Shaping a minibinder against a dicarboxylate-binding protein

A lone histidine stands on a helix in this binding site, with a glutamate and a leucine close by and arginines on the neighboring loops. The target is a C4-dicarboxylate ABC transporter substrate-binding protein from Streptosporangiales, possibly just one domain of it.

Target sequence: MSGAVSEAVTRVVNGAVNRAVDGAVNRAVDRTVRGAVSGVSRRAALASALLLGVGACSSRGHRERLTIATGGTGGVYYALGEALAAVMRRRWDVDVVVTRSAASIENLHLVAAGRADLGFASIDAVALAVAGHAPFLGRRPITSLALLYDDYLQFTTGAGDPIRRPADISGTAVSVGAPESGTELIVLRLLRTAGIEPSRLVRLGVADSADAMRRGEIRGFFFSGGIPTPAIAALARSSPIRLLPLGAYVPALQREYDGVYVTRTVPANTYGLDADVSTIGVHNLLVANAAMPADLAYRITKLLFESRGELAATHAEARHLHERTAVFTEPVPLHPGAVRYYREVKYGVG

Starting binder, 83 residues: DTDFLQRLFDRGLLTEEQFRELVRLFNAGEFRAFNALLRRAHREFLRRLQAGDPSHTEDDLFAFYDAMREAAEKNPSFYDDNQ

This is the structural model for those sequences.
Amino acid sequence: MSGAVSEAVTRVVNGAVNRAVDGAVNRAVDRTVRGAVSGVSRRAALASALLLGVGACSSRGHRERLTIATGGTGGVYYALGEALAAVMRRRWDVDVVVTRSAASIENLHLVAAGRADLGFASIDAVALAVAGHAPFLGRRPITSLALLYDDYLQFTTGAGDPIRRPADISGTAVSVGAPESGTELIVLRLLRTAGIEPSRLVRLGVADSADAMRRGEIRGFFFSGGIPTPAIAALARSSPIRLLPLGAYVPALQREYDGVYVTRTVPANTYGLDADVSTIGVHNLLVANAAMPADLAYRITKLLFESRGELAATHAEARHLHERTAVFTEPVPLHPGAVRYYREVKYGVG
Amino acid sequence: DTDFLQRLFDRGLLTEEQFRELVRLFNAGEFRAFNALLRRAHREFLRRLQAGDPSHTEDDLFAFYDAMREAAEKNPSFYDDNQ
Repeated sequence: MSGAVSEAVTRVVNGAVNRAVDGAVNRAVDRTVRGAVSGVSRRAALASALLLGVGACSSRGHRERLTIATGGTGGVYYALGEALAAVMRRRWDVDVVVTRSAASIENLHLVAAGRADLGFASIDAVALAVAGHAPFLGRRPITSLALLYDDYLQFTTGAGDPIRRPADISGTAVSVGAPESGTELIVLRLLRTAGIEPSRLVRLGVADSADAMRRGEIRGFFFSGGIPTPAIAALARSSPIRLLPLGAYVPALQREYDGVYVTRTVPANTYGLDADVSTIGVHNLLVANAAMPADLAYRITKLLFESRGELAATHAEARHLHERTAVFTEPVPLHPGAVRYYREVKYGVG
Repeated sequence: DTDFLQRLFDRGLLTEEQFRELVRLFNAGEFRAFNALLRRAHREFLRRLQAGDPSHTEDDLFAFYDAMREAAEKNPSFYDDNQ
């Protein structure tokens, strides 16, 4: 008796999940058509030529080159970019260059100009590029291949510090992240939206921020990154820390900034924390120029998921990579080649 | 070995004050201050480029990023803590 009811409930739930995934894919296809303006048929012809050229060059001993724009050598973008490049080199016999960079903003400039084929970038920076807002000089032809993983906005202070709520930051000296960093972007947005007015804004990277806090030069610091963050973990080992809960600001940020921010949770025991901390999350995307040939974008997207286990063995953040969630890149359009891959996975055809 | 800074200055991407101070900080090994000043100069350049300054181009943007990459080769902390 109960088995038949459980099976019926299971079928209804699976049906609802499939309809939700179809809705997301259909919205991504519609956005991609609008974002991939007019050049698609010519890009398809170039895609065929590029794929044939890569194969022909490999059989004749010449390799095509792909460039992946990443970040600093100690960062997740670089680690994932090197892992993906290693898979590409092995499976496709292509020359892959992994470029160090200033991360999201530079990567988007490089991809838009055709100086990199792939780039890692945070969704809020990609949304600026697509819309043509500062620091971009106009709308950029950027598409996503996948949502990869999330960063967590972390405001760190000493466990005994009087700063206990975000409003307590007003009137204090704090670091808002390195200049032109993804941290600086989200933090300046947060402070404006929340009406929080530090007495002094310092612009330091996470390691320098931790040092400045240790020296008493600042009361706390923001960093947007993976958890655990090594510099924050090291600080927590030397003395107890507090992370402020920032998650309550997500609805207001979503209304103001095209829904690019999400709620995430830093689990208890991270850094020795006594409880879960609700905070702001930011998606990290793998992006390509809209002009990338659709067959190449399809193959790169397929390779990404086929190599997920190998990538996760290199860096734990790749464990978050999954086809059902990787499509949720709005307001950033998916590349048509990536859409083709995701439709193939869902329906079993290309 | 600050040729990358000279190239920025020759392209008009740094003021004389910025150039002199960046060279001084780099040679003194004061990389925190160096990183902050170079990033500030880059942000100021981006503002001028966005404002339509006809003396600067997209090629200047990439020349600036190339110089920052050279700085990071000599001072790995330059890229620390970016995403």

All structures and binding effects here are computed estimates that only experiments could confirm. Each design alters the working design, meaning the best binder so far, and every change is to a binder residue.

Design 1. L46M replaces a leucine in the binder's third helix that only grazes the target's Pro135 and Glu180. The change seems to help predicted binding and enters the working design. Methionine packs against Pro135, probably because its longer, flexible side chain reaches the ring more easily.

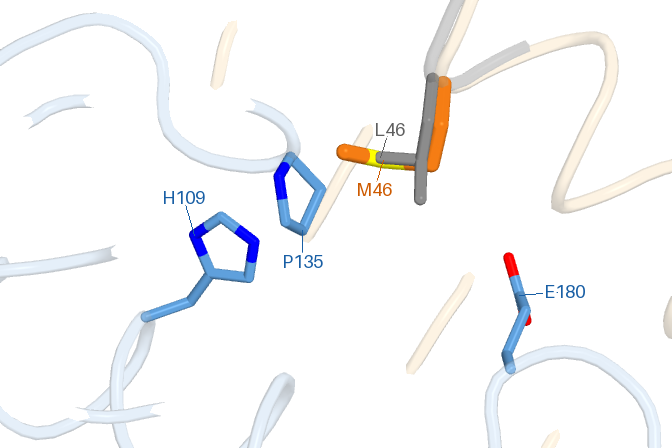
L46M beside the target's His109, Pro135 and Glu180, with the old side chain gray, the new one orange and target residues blue. These views use one predicted model apiece and draw its polar contacts as dashes; the text follows the consensus of the predictions, so the two can differ.

Design 2. Q50A shortens a glutamine that rests on the target's Ala134, Pro135 and Leu137 and hydrogen-bonds to the Pro135 backbone. Y65F takes the hydroxyl off a fourth-helix tyrosine lying against the target's Glu106 and His109. This binder is expected to bind less avidly than the working design and is dropped. Phe65 keeps the tyrosine's contacts, while Ala50 merely brushes Leu137. Lost packing is a plausible cause, though neither change is tested alone.

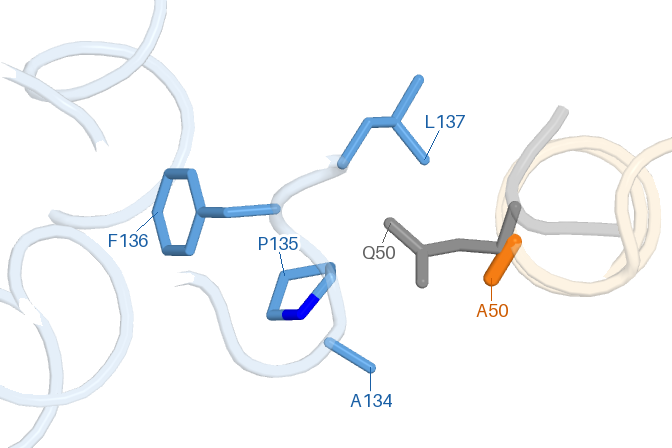
Q50A with the target's Ala134, Pro135, Phe136 and Leu137.

Design 3. E73N removes the charge from a fourth-helix glutamate that packs and forms a salt bridge with the target's Arg100. In the predictions, it ranks alongside the working design, which stays. Asparagine hydrogen-bonds to Arg100, so a neutral polar partner apparently suffices.

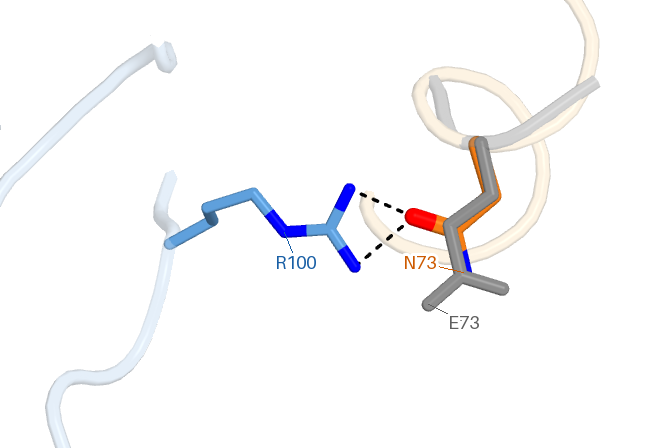
E73N next to the target's Arg100.

Design 4. L61Q and R69Q put glutamines in the fourth helix. Leu61 leans on the target's His109, while Arg69 packs against Thr99, hydrogen-bonds to the Arg100 backbone and pairs with Glu106. If both changes were made, predicted binding would be badly compromised, so neither is kept. Gln61 still touches His109 and adds a hydrogen bond, but Gln69 retains only the backbone bond. The missing salt bridge to Glu106 is a suspect, although Gln61 may share the blame.

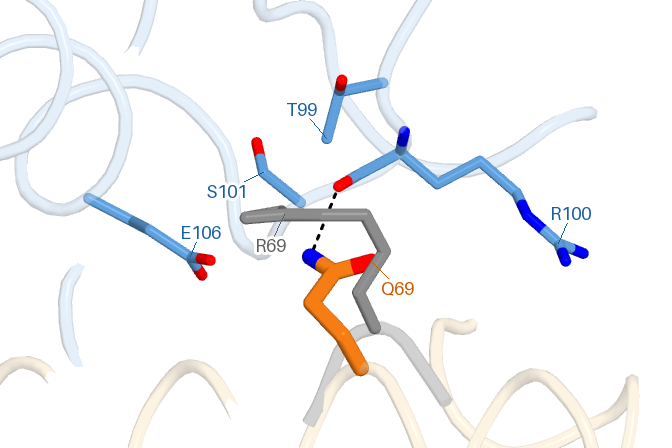
R69Q among the target's Thr99, Arg100, Ser101 and Glu106.

Design 5. M68P swaps out a fourth-helix methionine that hardly reaches the target's Ala102. By the model's reckoning, this is a far weaker binder, and it is discarded. No reliable bound arrangement emerges. Proline lacks the backbone hydrogen a helix needs, so it likely distorts a segment carrying several interface residues.

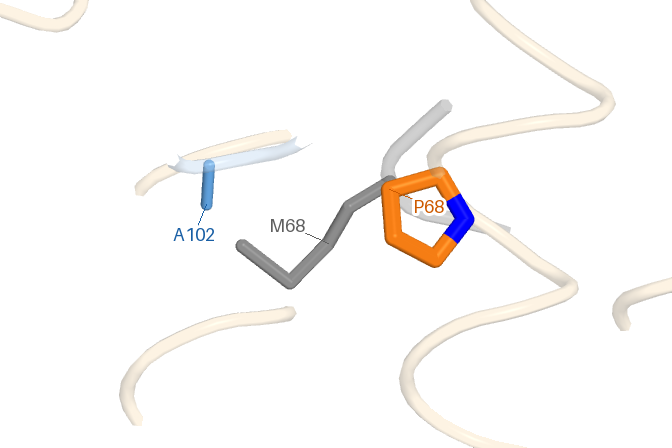
M68P near the target's Ala102.

Design 6. R69Y, on its own, replaces the arginine that engages the target's Thr99, Arg100 and Glu106. The computed effect on binding is severely detrimental, and Arg69 stays. The model cannot place this binder with confidence, leaving no new contacts to read. Tyrosine and glutamine both lack positive charge, which suggests that pairing with Glu106 matters, though the ring may also fit poorly.

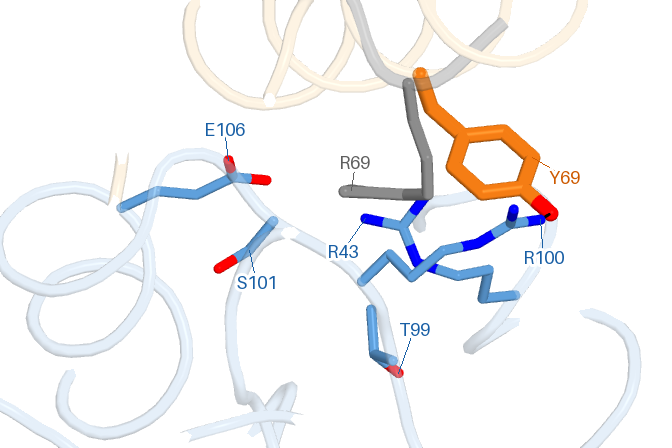
R69Y with target residues including Thr99, Arg100 and Glu106.

Design 7. R43K alters a third-helix arginine that lies against the target's Glu180 and forms a salt bridge with Glu184, close to the like-charged Arg203. The change seems to do nothing for predicted binding and is not adopted. Lysine keeps all these relationships and shows a backbone hydrogen bond to Glu180. Either positive side chain appears to serve.

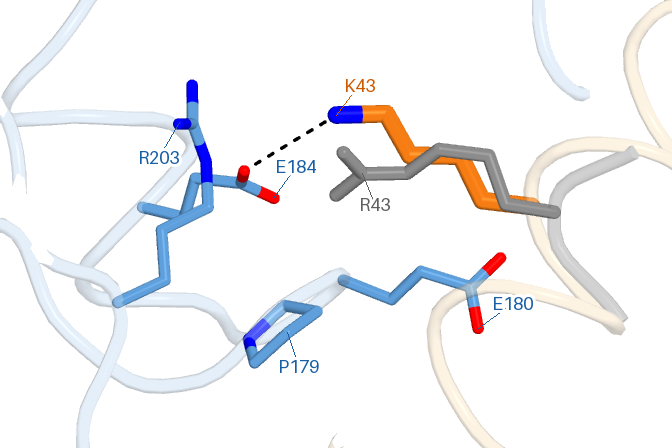
R43K among the target's Pro179, Glu180, Glu184 and Arg203.

Design 8. E58T replaces a fourth-helix glutamate with no consistent target contact. N82S shortens an asparagine in the binder's tail that, in this model, touches the target's Thr183 and Phe223. The binder should, by prediction, bind less avidly than the working design, so both changes are set aside. Thr58 skims the target's Leu137, Ser82 settles on Ala102, and the binder's Gln83 hydrogen-bonds to Ser104. These contacts don't explain the decline.

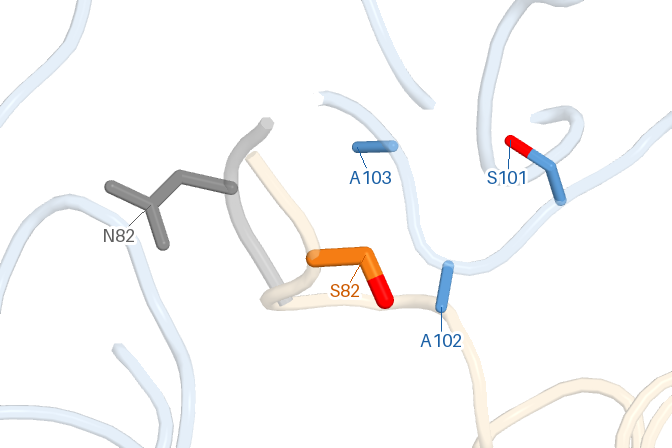
N82S near the target's Ser101, Ala102 and Ala103, with the old binder overlaid on the new pose.

Design 9. R39V puts a small branched side chain in place of a third-helix arginine resting on the target's Pro179. The binder likely ranks level with the working design in computed affinity, and Arg39 remains. Valine packs against both Pro179 and Glu180. The binder's His42 loses its hold on Glu180 while its Arg43 gains a salt bridge there, so gains and losses may cancel.

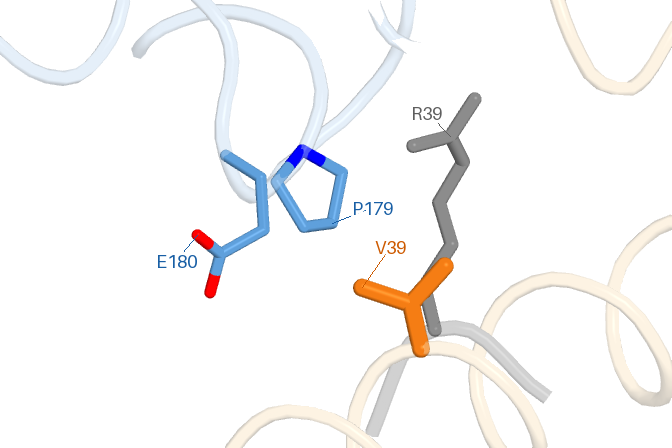
R39V beside the target's Pro179 and Glu180.

Design 10. D81F exchanges a tail aspartate touching the target's Ala178 for an aromatic ring. If it were made, modelled binding would probably be untouched, so the working design stands. Phenylalanine spreads across the target's Ala102, Ala178 and Ser181. Extra contact may count for little on a tail that is free to rearrange.

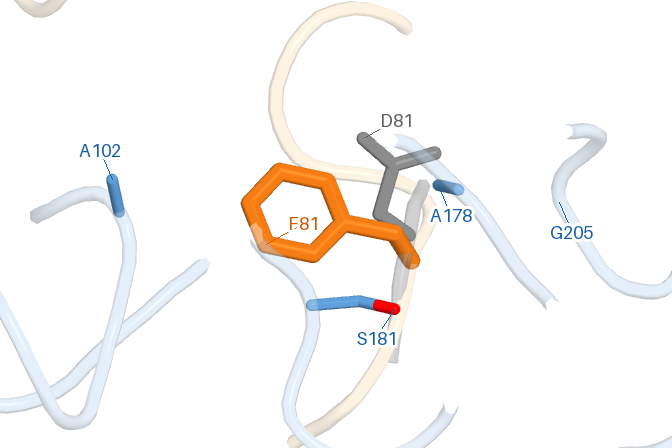
D81F with the target's Ala102, Ala178, Ser181 and Gly205.

Design 11. F62I and Y79F alter two aromatic residues. Phe62, in the fourth helix, covers the target's His109, Leu110, Ala113 and Arg115, while Tyr79, in the fifth, lies along Gly72, Arg100, Ser101 and Ala102. The model reckons this variant a weaker binder, and it is dropped. Ile62 loses Leu110 and Ala113, Phe79 loses Gly72, and the binder shifts on the target. Thinner packing at either position could be responsible.

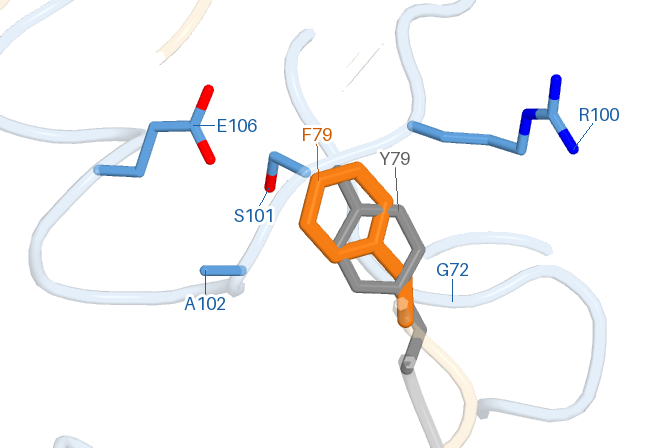
Y79F with the target's Gly72, Arg100, Ser101, Ala102 and Glu106.

Design 12. D59E lengthens one fourth-helix acid and E73D shortens another. The originals form salt bridges with the target's Arg115 and Arg100, respectively, and Glu73 also packs against its partner. The predicted effect on binding is favorable, and both changes join the working design. Both salt bridges persist, though Asp73 gives up the packing. The new lengths may position the charges better, but the contacts don't show why, and neither change can be credited separately.

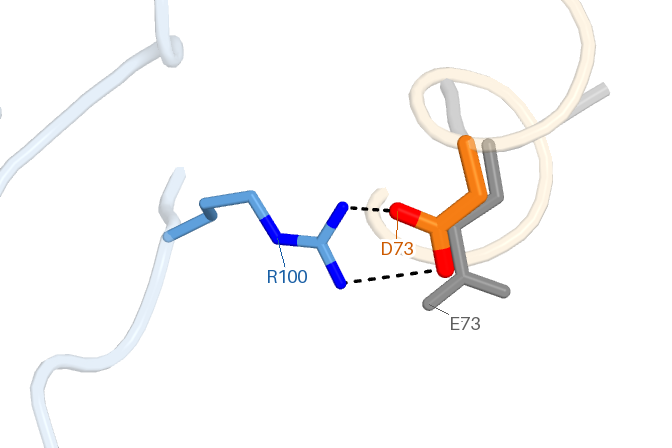
E73D next to the target's Arg100.

Design 13. N82G removes the side chain of the tail asparagine, which now touches the target's Ala102 and Ala103 and hydrogen-bonds to the Ala102 backbone. The change seems to make no difference to computed binding and is left out. Glycine just grazes the target's Phe223. The binder's Asp81 lets go of Gly205 and Val206, while its Gln83 finds Tyr77 and Ala103, suggesting that the tail can trade one foothold for another.

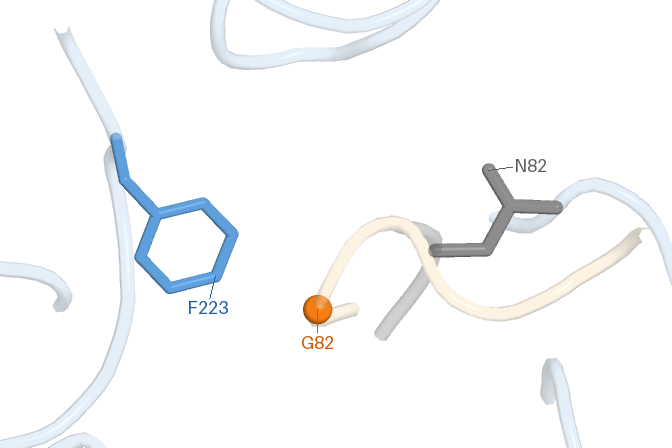
N82G near the target's Phe223, with the old binder overlaid on the new pose.

Design 14. Q50V revisits the third-helix glutamine that lies on the target's Ala134, Pro135 and Leu137 and hydrogen-bonds to the Pro135 backbone. This binder is predicted to bind more avidly than the working design and replaces it. Valine gives up the hydrogen bond and Leu137 but packs against Ala134 and Pro135, which alanine did not. A compact hydrophobic side chain probably suits this nonpolar loop, provided it is large enough to reach.

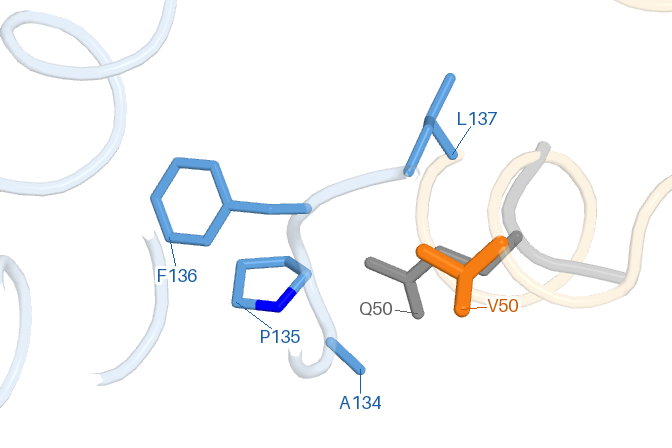
Q50V with the target's Ala134, Pro135, Phe136 and Leu137.

The best design overall carries L46M, Q50V, D59E and E73D. It is predicted to bind far better than the starting binder, with a confidently modelled interface.

Final sequence: DTDFLQRLFDRGLLTEEQFRELVRLFNAGEFRAFNALLRRAHREFMRRLVAGDPSHTEEDLFAFYDAMREAADKNPSFYDDNQ

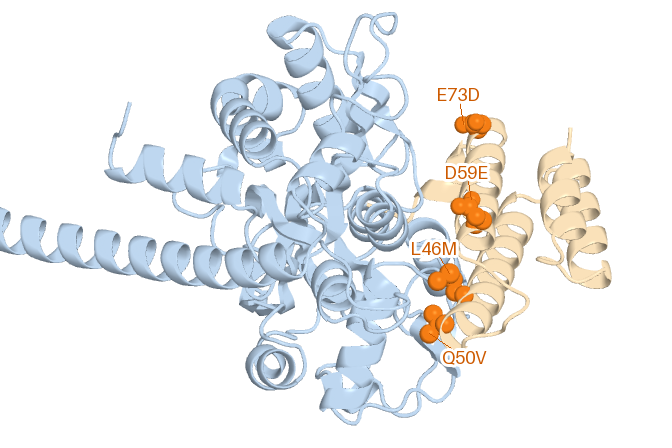
The final complex, with the target pale blue, the binder pale orange and the side chains that differ from the start as orange spheres.

So what does this target want? The predictions favor a binder whose fourth helix keeps Arg69 opposite the target's Glu106, with Leu61, Phe62 and Tyr65 gathered around the target's His109, and whose Tyr79 lies along the loop beginning at the target's Arg100. The evidence is most direct for Arg69, since the others were changed only in pairs. They also favor hydrophobic Met46 and Val50 against the target's Pro135 loop, and Glu59 and Asp73, taken together, facing its Arg115 and Arg100.

Binder position 43 accepts either arginine or lysine near the target's Glu184, and positions 39, 81 and 82 look tolerant of the single changes tried. The predictions argue against proline at position 68 and uncharged replacements for Arg69, and, more tentatively, against alanine at 50 or trimming the aromatics at 62 and 79.